The target was a cystatin domain-containing protein from Biomphalaria.

Target sequence: MSVPGGLSELKDADEEVRNLIKQVRDDLESRVGTTFTIYEAVSFKTQVVAGLNFFIKIQIEVDIYIHVRIFRPLPYEQTGPEVVSFQLNKSKNDEIEYF

Starting nanobody, numbered sequentially along the chain: EVQLVESGGGLVQPGGSLRLSCVGSGRLEDYYRMGWYRQAPGQEPEFLARIYSEGYATYADSVKGRFTISRDLAKSTVYLQMDYLKPEDTAVYYCNARSFWGGAAAWGQGTQVTVSS

Folding the sequences together gives this model.
């Protein structure tokens, strides 16, 4: 395994990231232990690994955000993206940091 | 290079129990998920159970209610408790782990479980 790269600059959510969080929503809700009424990607950073890690700020309530780390594997693994970890109870302005 | 070693397999009668262990050479905290799979001859590996770093566990329908995954971080060990074993549970059992860094999962070499009267 090569040494992972650093986090990218912050970017506003785009269609790639919106589709990504859609794919993992059910798993994320199960692991967090609640269903989300709001579920909107806001911003993200990436990290190059053997695949790509996405660190995404997702709004789940009016004033409540979560940061979610999603790993997107290389195509040869024949698996979809997977939630690696998450941080609850974030604010709109909390910086996305490595976790 | 991370190495995983399974143990605890053996011969058991139907209805019996076994506890498998998987010992890692590194720290289990470096892995966001650990899991158990099994493979019978001539078949693809079958997912059984997975545990994530926050403690959430999930199971294949075929073993739900009979198998329990757990871990002991101090011992760098992941367990699979298998109860009410059936002949169709006969297989080589593998543990695996996937790191926070991505890439291919690490796999153990397997331990044989045989359920027969």
């Amino acid at each position: 395994m090569s040494v992972p790269g650093g986090l990218s600059e912050l970017k506003d959510a785009d269609e790639e990231v919106r589709n990504l969080i859609k794919q993992v929503r059910d798993d994320l809700e199960s692991r967090v232990g609640t269903t989300f009424t709001i579920y909107e990607a806001v911003s993200f950073k990436t990290q190059v690994v053997a695949g790509l890690n996405f660190f995404i700020k997702i709004q789940i309530e009016v004033d409540i955000y979560i940061h979610v780390r999603i790993f997107r594997p290389l195509p040869y693994e024949q698996t979809g993206p997977e939630v690696v970890s998450f941080q609850l109870n974030k604010s709109k302005n909390d910086e996305i940091e490595y976790f | 290079e991370v190495q995983l070693v399974e143990s605890g397999g053996g011969l058991v009668q139907p209805g019996g129990s076994l506890r498998l262990s998987c010992v890692g050479s590194g720290r289990l905290e470096d892995y966001y998920r650990m899991g158990w799979y099994r493979q019978a001859p001539g078949q693809e590996p079958e997912f059984l159970a997975r545990i994530y770093s926050e403690g959430y566990a999930t199971y294949a329908d075929s073993v739900k209610g009979r198998f329990t995954i757990s871990r002991d971080l101090a011992k760098s060990t992941v367990y699979l408790q298998m109860d009410y074993l059936k002949p169709e549970d006969t297989a080589v059992y593998y543990c695996n782990a996937r790191s926070f860094w991505g890439g291919a999962a690490a796999w153990g070499q397997g331990t044989q479980v045989t359920v027969s009267s």

Nothing here was measured: every structure and every effect on binding is a computed prediction.

## Variant 1: Y32K

Y32K, in the binder's CDR1, was predicted to bind far worse than the starting design. The tyrosine had hydrogen-bonded to target E82 and packed against E82 and V84, both on a strand. With lysine, the binder could not be placed reliably. A positive charge might seem to suit E82, but it probably could not substitute for the flat ring.

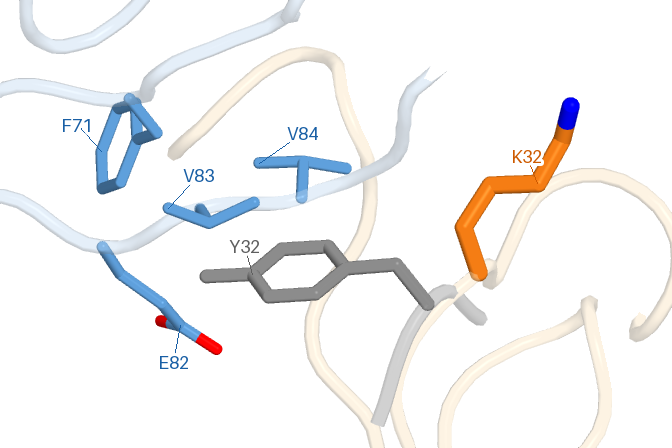
Y32K beside target F71, E82, V83 and V84, with the old side chain gray, the new one orange and target residues blue. Here and below, any dashes link polar atoms that lie close in one sampled model; only those that persist from model to model count as bonds in the text.

## Variant 2: Y52R and G103I

Swapping Y52R in CDR2 and G103I in CDR3 ranked far lower. Y52 had rested on the target's helical R31 and hydrogen-bonded to E82, while G103 only grazed A50, F71 and E77. No dependable binding mode emerged. Repulsion between the new arginine and R31 was plausible, though the bulkier isoleucine could also have contributed.

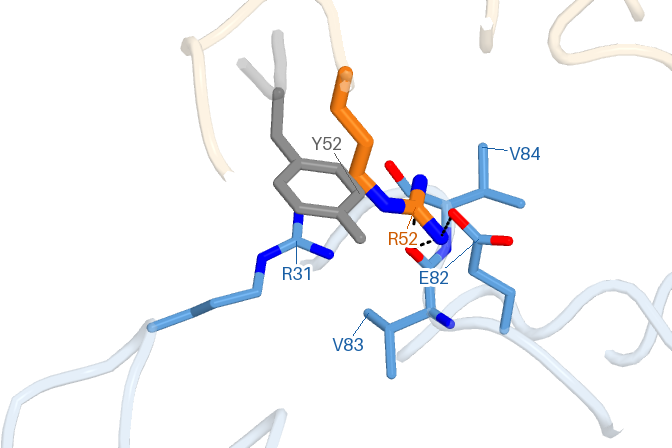
Y52R with target R31, E82, V83 and V84.

## Variant 3: R98Q

The CDR3 swap R98Q underperformed in silico. Arginine had made only light contact with target F71, E77 and E82, and glutamine kept no consistent contact. A positive charge near those glutamates may have mattered even without a firm salt bridge.

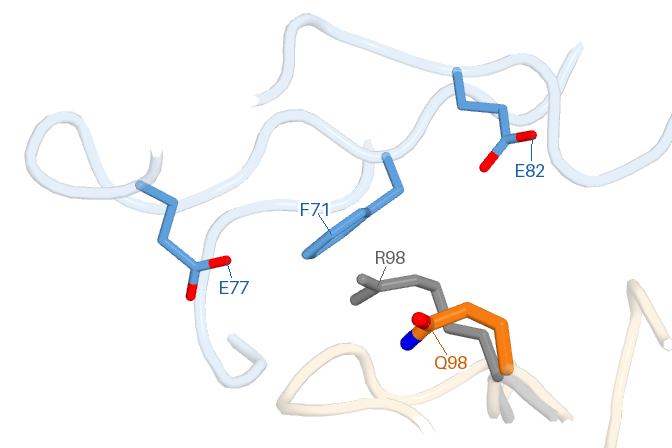
R98Q with target F71, E77 and E82.

## Variant 4: Y32S and G103Y

Together, Y32S and G103Y were predicted to be damaging. Serine merely brushed target E82 and V84, losing the tyrosine's packing and hydrogen bond, and Y103 found no lasting partner. Binder R98 gained a salt bridge to E82, which apparently did not compensate.

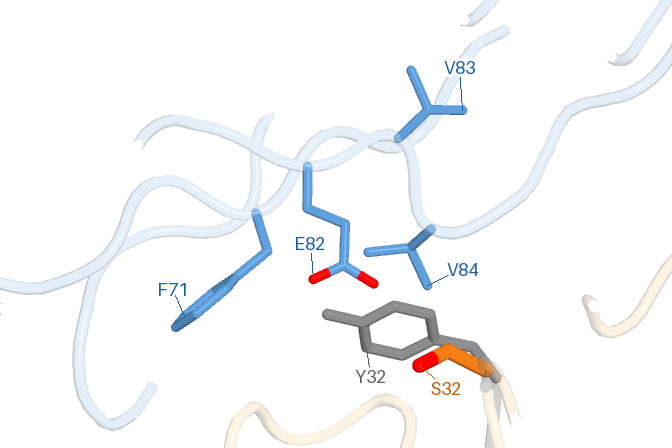
Y32S with target F71, E82, V83 and V84.

## Variant 5: S53Q

S53Q in CDR2 was predicted to be tolerated, ranking about level with the starting design, which remained the best design so far. Serine had skimmed target V84 and glutamine made no regular contact, suggesting that this side chain contributed little.

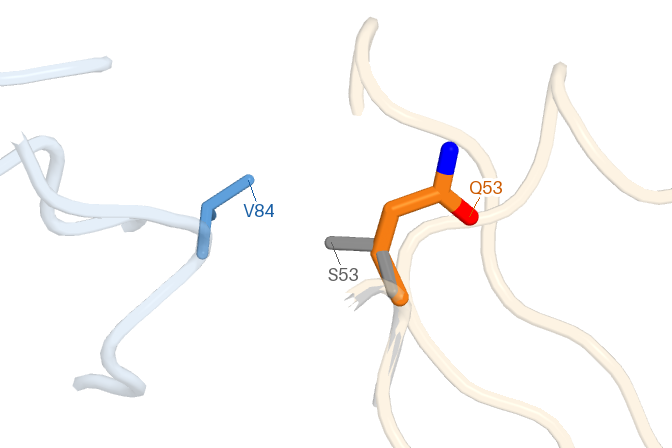
S53Q near target V84.

## Variant 6: W101A

W101A in CDR3 outperformed the starting design in silico and became the best design so far. Tryptophan had packed against M1 and P4 at the target's N-terminus, whereas alanine lightly touched V49 and R69. Binder F100 also stopped packing on R69. These losses did not explain the gain, though the large ring may have hindered the loop's fit.

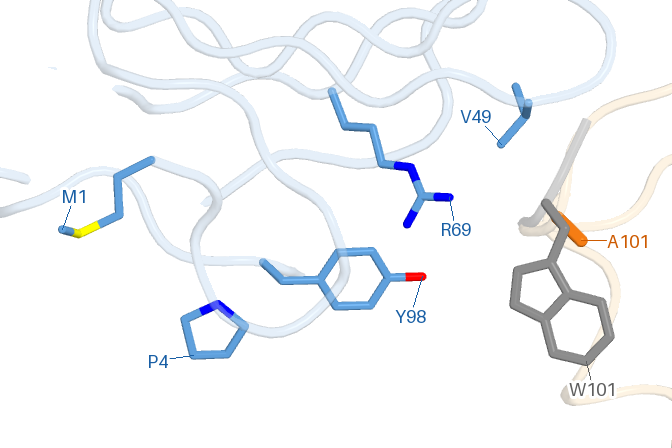
W101A with target M1, P4, V49, R69 and Y98.

## Variant 7: S53G and A101W

Combining S53G with the reversal A101W ranked lower than the best design so far. Glycine lost the faint contact with target V84, and tryptophan returned to P4. Binder F100 regained its packing on R69 and added a backbone hydrogen bond to target N53, but binder R98 came off F71. Given variant 6, the tryptophan was the likelier cause.

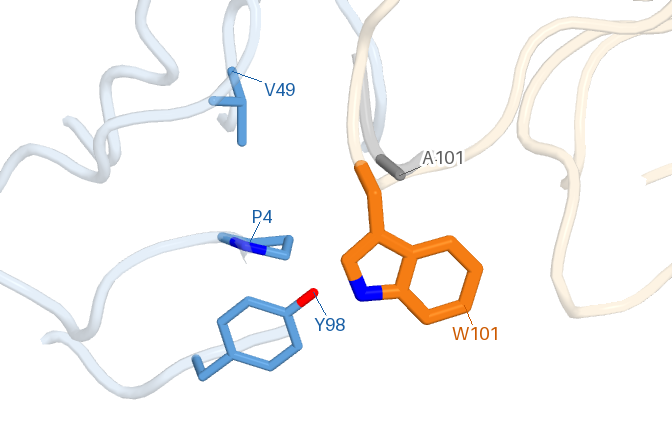
A101W with target P4, V49 and Y98.

## Variant 8: Y52T and R98P

Y52T with R98P was predicted to bind much worse. In the best design so far, Y52 lay against target R31, while R98 packed on F71 and formed salt bridges with E77 and E82. The variant had no reliable placement. It lacked both the ring and the charge, and proline may also have distorted CDR3.

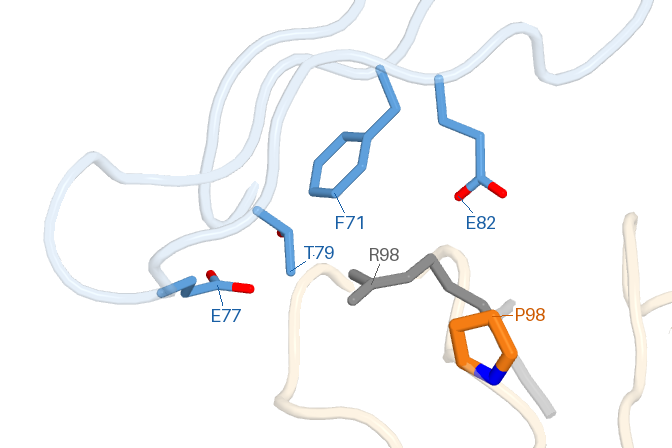
R98P laid onto the earlier design's pose, with target F71, E77, T79 and E82.

## Variant 9: Y32F and R50V

Y32F and the CDR2 swap R50V left the ranking essentially unchanged and were not kept. Phenylalanine preserved the packing on target E82 and V84 without the hydrogen bond, and valine lost arginine's marginal contact with E82. Alongside the lysine and serine variants, this suggested that the ring at 32 mattered more than its hydroxyl.

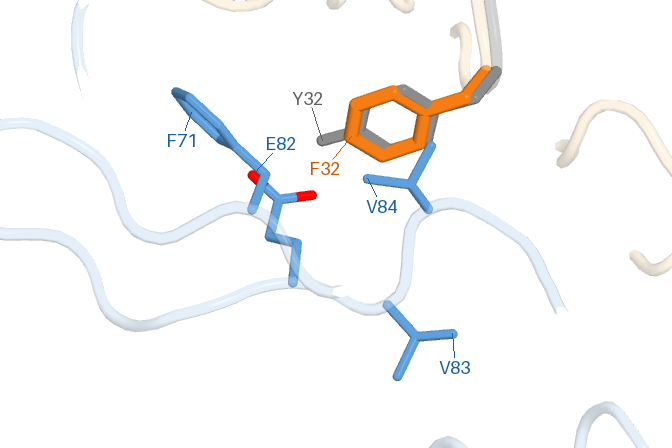
Y32F with target F71, E82, V83 and V84.

## Variant 10: R98F and F100Q

The CDR3 pair R98F and F100Q was predicted to be severely damaging. The binder shifted, and neither new residue held a contact. Gone were R98's salt bridges and packing, along with F100's backbone hydrogen bond to target R69 and packing on V84. Binder A101 settled against F71, seemingly a poor replacement.

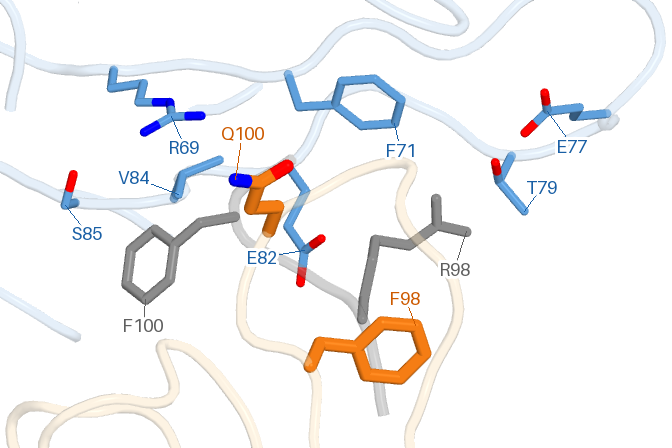
F100Q and R98F with target R69, F71, E77, E82 and V84.

## Variant 11: R50Y and Y56L

With R50Y and Y56L in CDR2, the design underperformed in silico. Y50 lost the light contact with target E82. Leucine at 56 still packed on R31 but no longer on S30, so reduced coverage of the helix may have been part of the cost.

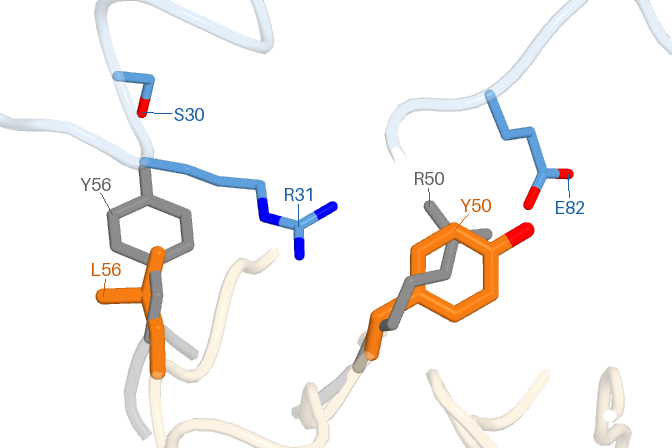
Y56L and R50Y with target S30, R31 and E82.

## Variant 12: T58K and G102T

T58K in CDR2 and G102T in CDR3 were predicted to be advantageous, and both entered the best design so far. T58 had no stable partner, but the longer, positive lysine reached target D27 for a salt bridge. T102 brushed P4, V49, A50 and F71, where glycine had grazed only F71.

Elsewhere, binder R50 formed a salt bridge with E82 and F100 packed on target R69 and F99, while binder R98 left F71. The new charge pairs were a plausible explanation, but neither swap was tested alone.

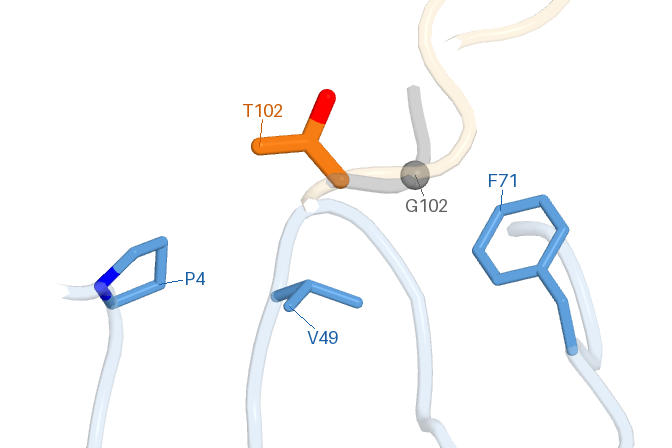
G102T with target P4, V49 and F71.

## Variant 13: Y32F, E54D and Y56W

Y32F, together with E54D and Y56W in CDR2, ranked higher, and all three were carried forward. F32 gave up the hydrogen bond to target E82 but extended its packing to F71. The shorter D54 kept the salt bridge to R31 while losing packing on R31 and F86. Tryptophan's broader ring covered D27 as well as S30 and R31, and hydrogen-bonded to S30.

Binder R50, K58 and R98 gained packing on E82, D27 and F71 respectively, while R33 lost its packing on E82 and F100 left F99. Fuller coverage of the helix may have helped, though no single swap could be credited.

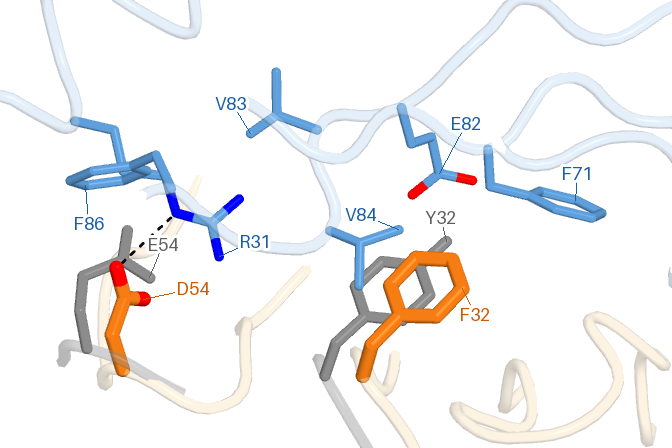
Y32F and E54D with target R31, F71, E82, V84 and F86.

## Variant 14: K58Y

K58Y was predicted to bind worse. Lysine had packed against target D27 and paired with its charge, whereas tyrosine hardly reached it. Binder W56 lost its hydrogen bond to S30 and R50 its packing on E82, despite new contacts from R98 to E82 and from F100 to F99. This lone swap supported the value of a positive charge facing D27.

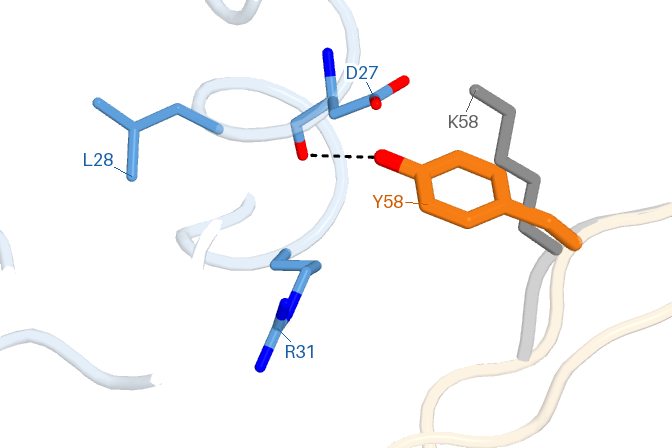
K58Y with target D27, L28 and R31.

## Variant 15: Y52N and F100I

Y52N plus F100I underperformed by a wide margin in silico. Asparagine stayed against target R31 but hydrogen-bonded to the V83 backbone instead of E82. Isoleucine kept the backbone bond to R69 yet lost the packing on R69 and V84. Binder R50 gained a salt bridge to D27, which did not appear to offset the missing rings.

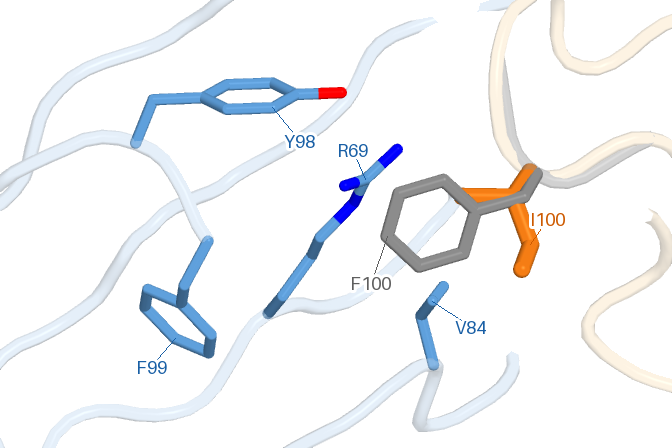
F100I with target R69, V84, Y98 and F99.

## Variant 16: F32Y, F100P and A105P

The variant carrying F32Y, F100P and the further CDR3 swap A105P ranked far lower. Y32 lost the packing on target F71, and position 105 still only grazed E77. P100 made backbone hydrogen bonds to N53 and R69 but no longer packed on R69 or V84. That loss was a likely contributor, as was stiffening of the loop by the prolines.

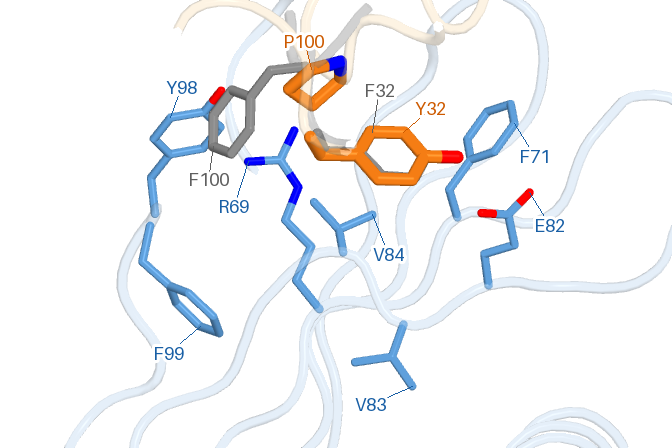
F100P and F32Y with target R69, F71, E82 and V84.

## Variant 17: W56D and F100N

For W56D with F100N, predicted binding was much worse. Aspartate still packed on target R31 but lost S30 and placed a negative charge near D27, probably a repulsive arrangement. N100 retained only the backbone bond to R69, and binder R50 stopped packing on E82. Again, that backbone bond seemed insufficient without the ring.

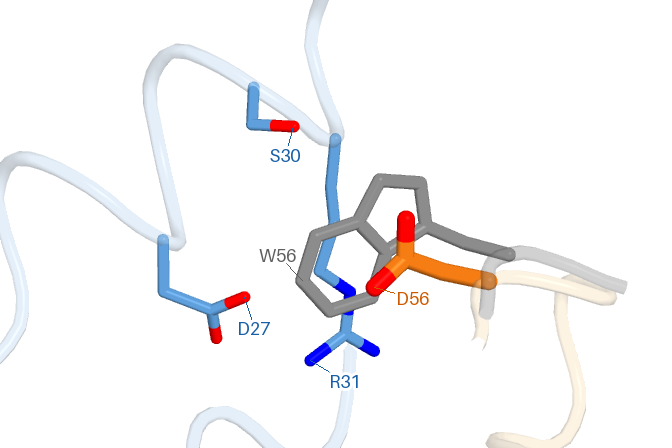
W56D with target D27, S30 and R31.

## Variant 18: A104G

A104G in CDR3 made no appreciable difference in silico and was not kept. Both residues only skimmed target A50, so the methyl group probably added little.

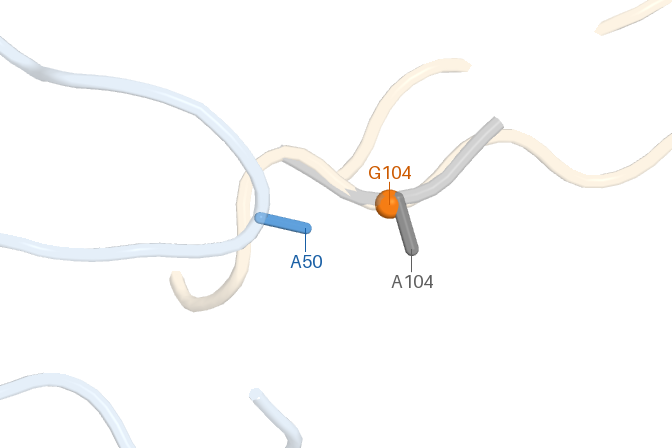
A104G near target A50.

## What the target wants

The overall best design was variant 13, which carried Y32F, E54D, Y56W, T58K, W101A and G102T. It ranked far higher than the start, and its interface was predicted with confidence.

Final sequence: EVQLVESGGGLVQPGGSLRLSCVGSGRLEDYFRMGWYRQAPGQEPEFLARIYSDGWAKYADSVKGRFTISRDLAKSTVYLQMDYLKPEDTAVYYCNARSFATGAAAWGQGTQVTVSS

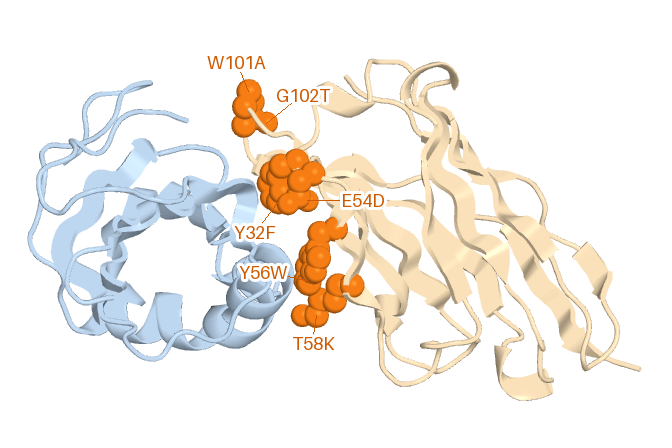
The final complex, with the target pale blue, the binder pale orange and side chains that differ from the start as orange spheres.

Along the target helix, the predictions favored a broad aromatic at binder position 56, an acid at 54 facing R31 and lysine at 58 facing D27. Tyrosine at 52 linked R31 to E82.

On the target strands, they favored aromatic rings at binder 32, against F71, E82 and V84, and at 100, against R69 and V84. Binder arginines met the glutamates, R33 and R50 at E82 and R98 at E77, although R50 had seemed replaceable in an earlier design. Alanine was preferred at 101, and T102 formed a backbone-to-backbone hydrogen bond with target A50.

The predictions argued against tryptophan at 101, removing the charge at 58 or 98, and placing an acid near D27. Every variant that lost the aromatic ring at 32, 52, 56 or 100 also ranked lower, though most of these carried other swaps that could have shared the blame.